# Reshaping an antibody against ribosomal protein bS6

The surface this antibody came to cover was a broad face of β-strands, together with an adjoining loop and the edge of a helix, where hydrophobic side chains lay among charged ones. It belonged to bS6, a protein of the small ribosomal subunit, from Katanobacteria.

The target sequence: MCYNHSDMTKQYELLVIGDQEVEESQFIDDVSAVLLDHAAEINKKSVWGLRTLAYPIKKKNQGRYILFEFESKSPKQIEEIVKGLRIIEAILRFSVVSVKSK

The starting antibody Fv: VH: QVQLVQSGAEVKKPGASVKVSCKASGYILTDPVDSWVRQAPGQGLEWMGWINFDDGATSYNQKLQGRVTMTTDTSTSTAYMELRSLRSDDTAVYYCARSLDPGFLRFEYWGQGTLVTVSS VL: DIVMTQSPDSLAVSLGERATINCKSSQSILNSQFQINLLTWYQQKPGQPPKLLIYWGKRQYSGVPDRFSGSGSGTDFTLTISSLQAEDVAVYYCQSYQGLVVTFGQGTKLEIK

Here is the predicted structure of the unmutated complex.
Amino acid sequence: MCYNHSDMTKQYELLVIGDQEVEESQFIDDVSAVLLDHAAEINKKSVWGLRTLAYPIKKKNQGRYILFEFESKSPKQIEEIVKGLRIIEAILRFSVVSVKSK
Amino acid sequence: QVQLVQSGAEVKKPGASVKVSCKASGYILTDPVDSWVRQAPGQGLEWMGWINFDDGATSYNQKLQGRVTMTTDTSTSTAYMELRSLRSDDTAVYYCARSLDPGFLRFEYWGQGTLVTVSS
Amino acid sequence: DIVMTQSPDSLAVSLGERATINCKSSQSILNSQFQINLLTWYQQKPGQPPKLLIYWGKRQYSGVPDRFSGSGSGTDFTLTISSLQAEDVAVYYCQSYQGLVVTFGQGTKLEIK
């Protein structure tokens, strides 16, 4: 079986907002596990901490913000990461954006 | 990939209303924020408002508040913008744009635009 | 309530030369909680919708050529095209997001000299 679609490493940003009531270290680990389970390479974690939301999400006024900078070799892996993140109930919201490679 | 497809061009008389639709085709990774931006002929971009698919929250341009209503149908990934009491200076191309990052609005996806002409 | 003012309104630059477009906000758009400027740059060619170039003042969106860069903070921002190409002829817009309100600059028309 022959695939020549993108095998090139691409850079991504995952911004995740977690429920304030979950323990931060465990939350980071749970999200990291989803990325690693789908062969993403995590380059940096920026833990911004508990912040006031610009507007309520799921009736919460605060959330735990974490920015993951990671790389992945295929768009299919990104789809699987998104599916895995949707299962995590502690996530209030997340976004994945591709960024320019350096 | 995601494409935004808008409803077709419309010709309206002053005082009428127009409702423009914007449907996503393809996969949407998160619940987006849909924003409407208009551009009069030869002019710049003017933000009209946004609506969050997640909870229906809205923010409208104060200059247009009272004449504009935005709604969504999440089951079809469709957003709607209705502009009432049309005037000739409402003639413009109306764009929908979507952001996957609701806290830091930047518009990754744009529809093709819908020309709305208001003339007597 | 924020006014975004671009300068110049138009400019002409020779192929291969540097083009610089400025955007000034009437008040700081630095988000103090995240230390991120919520400033976005778009390119719009005739008959087309805008295309995202730069977000958070300086980060390149996917697929954007390396010659496009953003800089600045607070109230003063710059889009730079390091070596102008023919396909860069367009109108460029800055956009802010603050207080649940999106504001666009008036646009800057870039032409080949």
């Amino acid at each position: 079986m022959c695939y020549n679609h993108s095998d090139m490493t691409k850079q991504y940003e995952l911004l995740v907002i977690g429920d304030q009531e979950v323990e931060e270290s465990q939350f980071i680990d749970d999200v990291s596990a989803v990325l690693l389970d789908h062969a993403a390479e995590i380059n940096k974690k920026s833990v911004w901490g508990l912040r006031t939301l610009a507007y309520p999400i799921k009736k919460k006024n605060q959330g735990r913000y974490i920015l993951f900078e990671f790389e992945s070799k295929s768009p299919k892996q990104i789809e699987e990461i998104v599916k895995g993140l949707r299962i995590i109930e502690a996530i209030l919201r997340f976004s994945v954006v591709s960024v320019k490679s350096k | 990939q995601v494409q935004l497809v808008q409803s077709g061009a419309e010709v309206k008389k002053p005082g009428a209303s127009v409702k423009v639709s914007c449907k996503a085709s393809g996969y949407i990774l998160t619940d987006p924020v849909d924003s409407w931006v208009r551009q009069a002929p030869g002019q710049g971009l003017e933000w009209m408002g946004w609506i969050n698919f997640d909870d229906g929250a809205t923010s409208y341009n104060q200059k247009l508040q009272g004449r504009v209503t935005m709604t969504t149908d999440t089951s079809t990934s469709t957003a709607y913008m209705e502009l009432r009491s049309l005037r000739s200076d409402d003639t413009a191309v109306y764009y929908c744009a979507r952001s996957l990052d609701p806290g830091f609005l930047r518009f990754e996806y744009w529809g093709q635009g819908t020309l709305v002409t208001v003339s007597s | 309530d924020i006014v975004m003012t671009q300068s110049p309104d138009s400019l002409a630059v020779s192929l291969g030369e540097r083009a610089t477009i400025n955007c000034k906000s009437s008040q700081s758009i630095l988000n103090s909680q995240f230390q991120i400027n919520l400033l976005t740059w778009y390119q719009q060619k005739p008959g087309q919708p805008p295309k995202l170039l730069i977000y958070w003042g300086k980060r390149q969106y996917s697929g954007v050529p390396d010659r496009f860069s953003g800089s600045g903070s607070g109230t003063d921002f710059t889009l730079t095209i390091s070596s102008l190409q023919a396909e860069d002829v367009a109108v460029y817009y800055c956009q802010s997001y603050q207080g649940l309100v999106v504001t666009f600059g008036q646009g800057t028309k870039l032409e080949i000299k």

Every structure and every change in binding described here came from a computer prediction, and none was measured. Each trial was compared with the baseline, the best design up to that point. Antibody residues are marked heavy or light and numbered sequentially along each chain, and all other residues are the target's.

Trial 1. The predicted call for heavy Y27→M + heavy D31→W was that binding went down. In CDR-H1, an aromatic ring became a flexible chain and a small acid became a large ring. Neither the starting design nor this variant could be placed reliably on the target, so no contacts explained the drop.

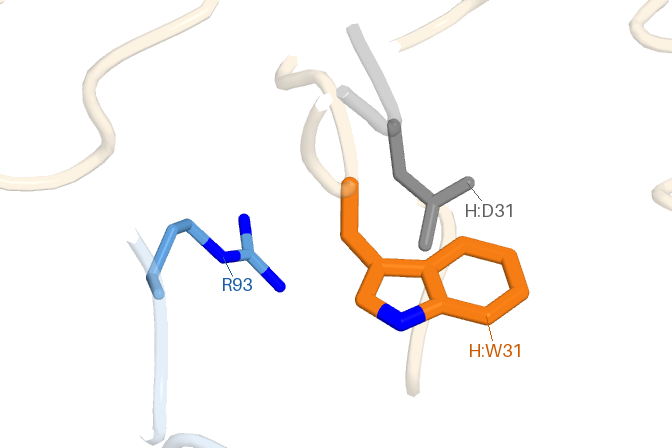
Heavy D31→W near target R93, with the old side chain in gray, the new one in orange and the target's residues in blue. Each close-up shows one of several predicted models, with close polar atoms joined by dashes; only those that persist from model to model count as bonds in the text.

Trial 2. Edited by heavy T30→L + light F34→M, the antibody was predicted to bind less strongly. CDR-H1 lost a hydroxyl and CDR-L1 lost an aromatic ring, both to nonpolar chains. Its position on the target stayed uncertain, leaving no way to assign blame.

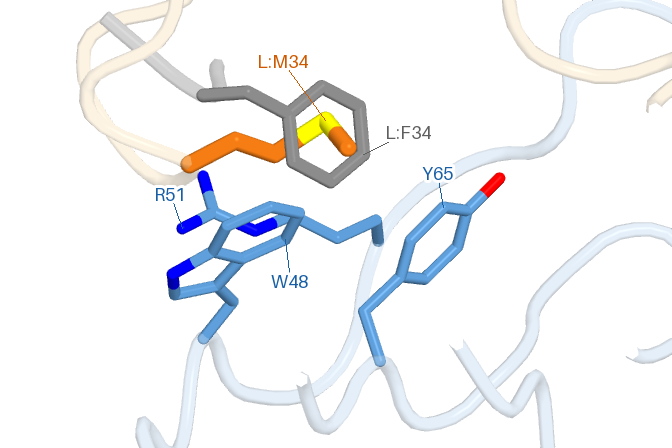
Light F34→M with target W48, R51 and Y65.

Trial 3. After light Q33→K + light S62→N, modelled binding deteriorated. These swaps added a positive charge to CDR-L1 and an amide to CDR-L2. Again there was no dependable complex from which to read a cause.

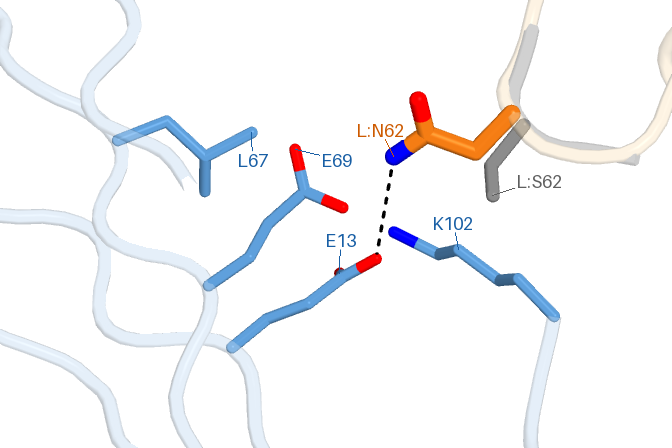
Light S62→N with target E13, L67, E69 and K102, the old binder laid onto the new pose.

Trial 4. Introducing heavy D55→L + heavy P102→T gave a predicted decline in binding. CDR-H2 gave up an acid, and CDR-H3 traded a rigid proline for a branched, polar residue. The antibody still had no settled placement, and the starting design remained the baseline.

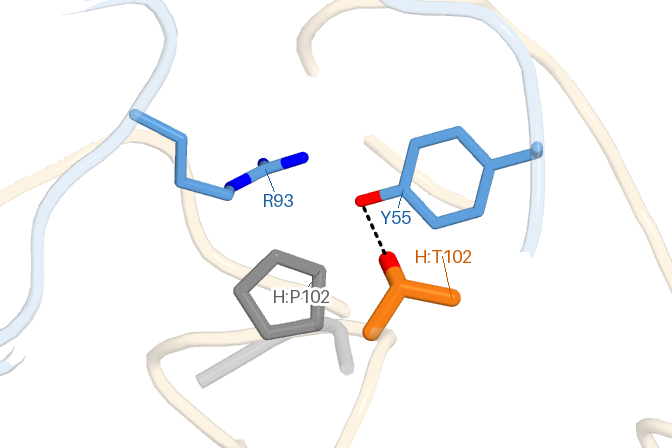
Heavy P102→T near target Y55 and R93.

Trial 5. For heavy A57→V + heavy P102→V, the computed call was that binding went up. A credible complex appeared, in which both valines, one in CDR-H2 and one in CDR-H3, packed against Y55 in the target's loop. Compact nonpolar side chains suit the face of a tyrosine ring, and these may have given the antibody an anchor. Both swaps were carried into the new baseline.

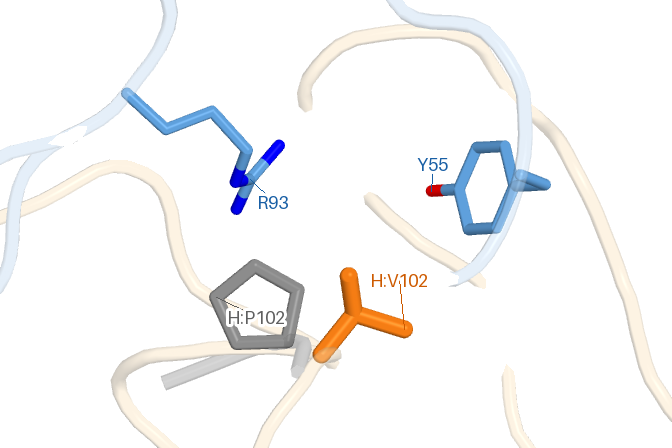
Heavy P102→V beside target Y55 and R93.

Trial 6. With light Q33→D + light Y55→H, the antibody was expected to bind less strongly. In the baseline, light Q33 made a backbone hydrogen bond with R51 and another hydrogen bond to the backbone of T52. Light Y55, in the framework, hydrogen-bonded to E13 and rested against E13 and V99. The shorter replacements may not have reached these partners, but the whole placement became uncertain, so their effects could not be separated.

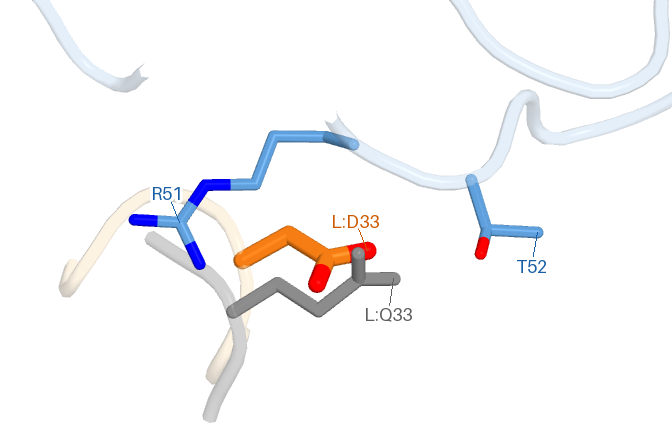
Light Q33→D beside target R51 and T52.

Trial 7. Predicted binding after heavy F104→L + heavy R106→P deteriorated. In CDR-H3, heavy F104 had lain against L15 on the strand face, while heavy R106 had only grazed V97. The variant lost its defined place on the target. Leucine may have covered the hydrophobic patch less well, or proline may have distorted the loop.

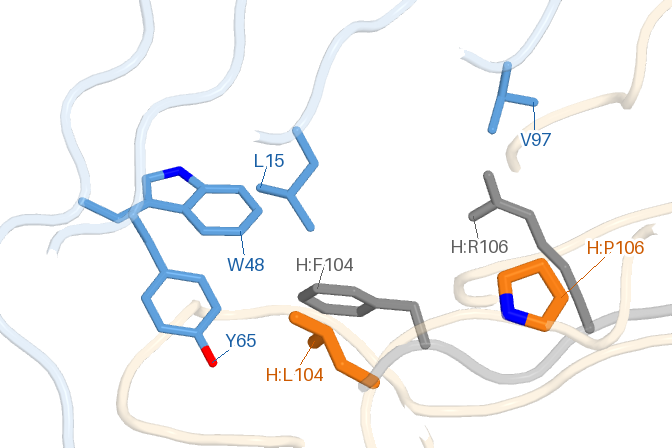
Heavy F104→L + heavy R106→P with target L15, W48, Y65 and V97.

Trial 8. Introducing heavy V102→S brought a decline in modelled binding. The valine had packed against target Y55, and with a small polar serine there the antibody could no longer be positioned with confidence. This lone swap showed that the valine mattered to the prediction. Since neither proline nor threonine had produced a settled complex in earlier backgrounds, the site seemed to prefer a side chain both branched and nonpolar.

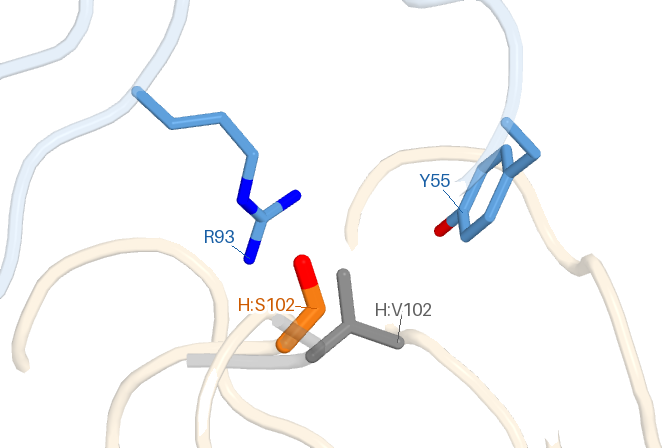
Heavy V102→S near target Y55 and R93, the variant laid onto the earlier design's pose.

Trial 9. The call for heavy N52→D + heavy D55→E was that predicted binding went up by a wide margin. Both original CDR-H2 residues had hydrogen-bonded to target Y55. Heavy D52 kept that bond, packed against the ring and added a salt bridge to R93. The longer heavy E55 left the tyrosine to lie against I57, hydrogen-bond to the backbone of K58 and form its own salt bridge to R93. Meanwhile heavy V102 moved from target Y55 to I17, and light Q33 settled against R51. Pairing acids with the positive arginine was a likely source of the gain, and both swaps joined the baseline.

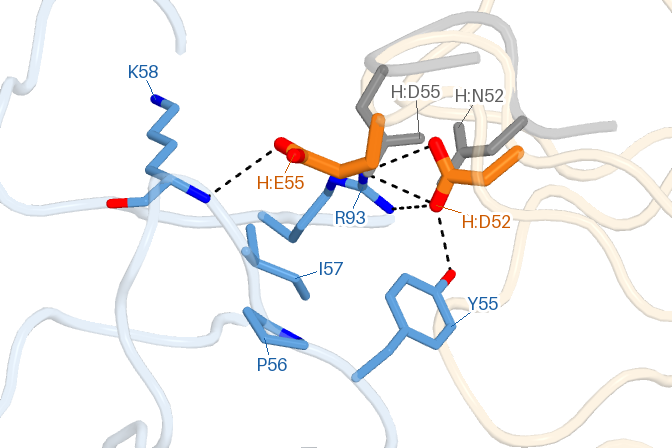
Heavy N52→D + heavy D55→E with target Y55, P56, I57, K58 and R93.

Trial 10. Edited by light Y61→A, the antibody was predicted to bind more strongly. The CDR-L2 tyrosine had packed against V97, whereas the alanine only brushed K100. Elsewhere, heavy E55 came into contact with target Y55. The local contacts did not explain the gain, though removing a bulky ring may have let the antibody sit more comfortably. The alanine was kept.

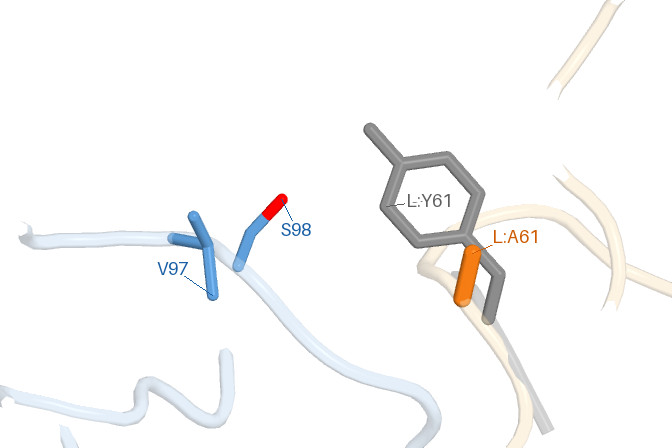
Light Y61→A near target V97 and S98.

Trial 11. After heavy D54→Y + light Q33→L, computed binding deteriorated sharply. Heavy position 54 lay at the fringe of R93 with either residue, but tyrosine removed a negative charge from beside the arginine. Light L33 still leaned on R51 but lost the glutamine's hydrogen bonds to R51 and T52. Light Y55 gained some packing against E13. The missing bonds and the missing charge were both plausible causes.

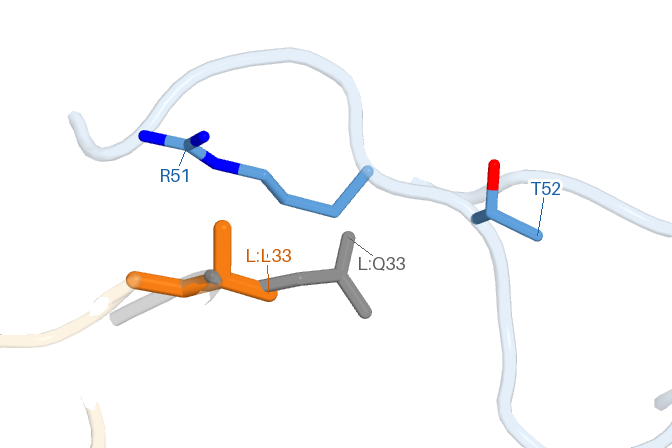
Light Q33→L beside target R51 and T52.

Trial 12. Introducing light Q33→N + light Y55→F led to a predicted decline in binding. Asparagine preserved the glutamine's contacts with R51 and T52. Phenylalanine, lacking a hydroxyl, lost the hydrogen bond to E13 and packed against V99 instead, while heavy F104 came away from Y65. The contacts pointed toward the lost hydroxyl, although neither swap was tried alone.

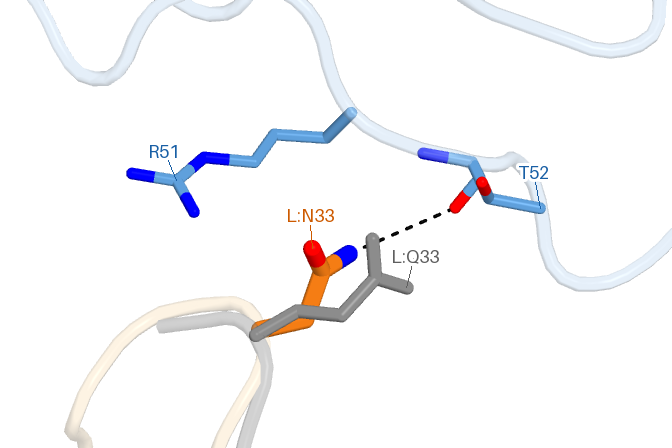
Light Q33→N beside target R51 and T52.

Trial 13. For heavy P32→Y + heavy L100→M, the modelled call was that binding went up. In CDR-H1, the tyrosine kept proline's packing against R93 and added a hydrogen bond to the backbone of F94. In CDR-H3, the leucine had packed against L15 and S95, while methionine made only glancing contact with F94 and S95. Its neighbors drew closer, however: heavy D101 hydrogen-bonded to S95, and heavy V102 added L15 and F94 to its partners. A closer fit along this strand apparently outweighed lost contacts between heavy F104 and Y65 and between light S62 and V99. Both swaps were carried forward.

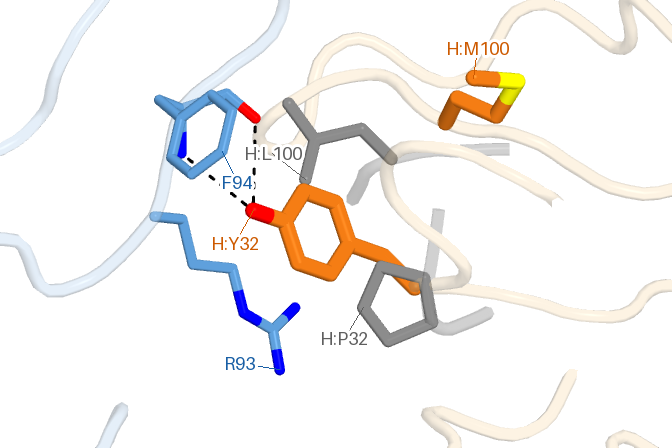
Heavy P32→Y + heavy L100→M with target R93 and F94, the old binder laid onto the new pose.

Trial 14. With heavy D54→L, the antibody was expected to bind less strongly. In this baseline the aspartate formed a salt bridge with R93, and leucine could only pack against it. Heavy E55 took up a salt bridge to the arginine and heavy D31 moved against it, but heavy Y32 lost its hold on R93 and F94, and heavy V102 left L15. The acid therefore seemed to support the surrounding contacts as well as supplying charge.

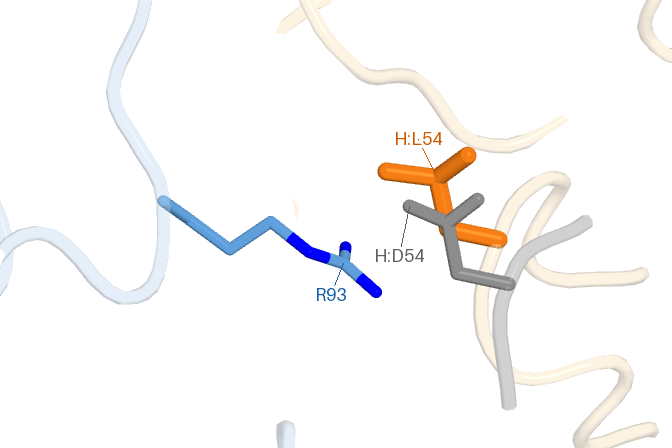
Heavy D54→L beside target R93.

Trial 15. Predicted binding after heavy D54→L + heavy R106→Y deteriorated steeply. The salt bridge from heavy position 54 to R93 vanished again, along with heavy Y32's contacts and the bond from heavy D101 to S95. CDR-H1 found other partners, with heavy T30 against S95 and V96 and heavy D31 in a salt bridge with R86. The fall was larger than with the leucine alone, implicating the swap at heavy position 106. Both arginine and tyrosine merely skimmed V97 there, so the effect was probably indirect.

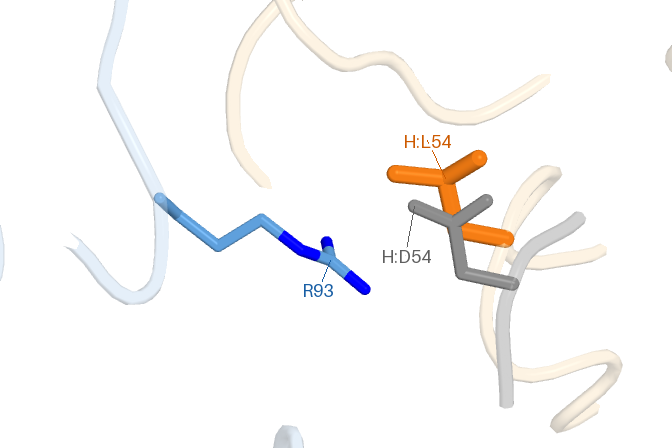
Heavy D54→L, as modelled alongside heavy R106→Y, with target R93.

The best design was the one from trial 13, which had a confidently modelled interface and was predicted to bind far better than the start. It carried heavy P32→Y + N52→D + D55→E + A57→V + L100→M + P102→V, together with light Y61→A.

Its sequence: VH: QVQLVQSGAEVKKPGASVKVSCKASGYILTDYVDSWVRQAPGQGLEWMGWIDFDEGVTSYNQKLQGRVTMTTDTSTSTAYMELRSLRSDDTAVYYCARSMDVGFLRFEYWGQGTLVTVSS VL: DIVMTQSPDSLAVSLGERATINCKSSQSILNSQFQINLLTWYQQKPGQPPKLLIYWGKRQASGVPDRFSGSGSGTDFTLTISSLQAEDVAVYYCQSYQGLVVTFGQGTKLEIK

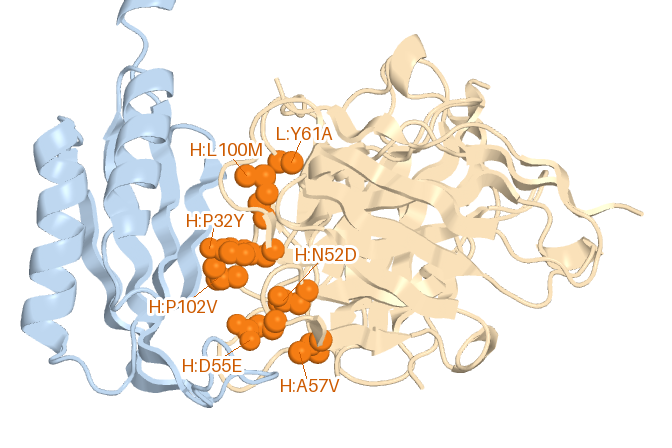
The whole final complex, with the target in pale blue, the binder in pale orange and the side chains that differ from the start as orange spheres.

On this target, the predictions favored acids around R93, supplied by heavy D52 and D54, with heavy Y32 lying against the arginine and bonding to the F94 backbone. The loop at target Y55 and I57 suited a mix of packing and hydrogen bonds from heavy W50, D52, E55 and V57. The strand face suited nonpolar side chains: branched heavy V102 over L15, I17 and F94, and aromatic heavy F104 over L15 and W48.

The favored light chain offered an amide at position 33 for R51 and T52 and a small residue at position 61. In the final model, light F34, I36 and W56 also covered W48, while light R59 and D66 paired with E13 and K100, though these contacts were never tested singly.

The clearest things to avoid, by these predictions, were serine at heavy position 102 and losing the acid at heavy position 54. Replacing heavy F104, heavy R106, light Q33 or light Y55 also went with weaker predicted binding, but always alongside another swap.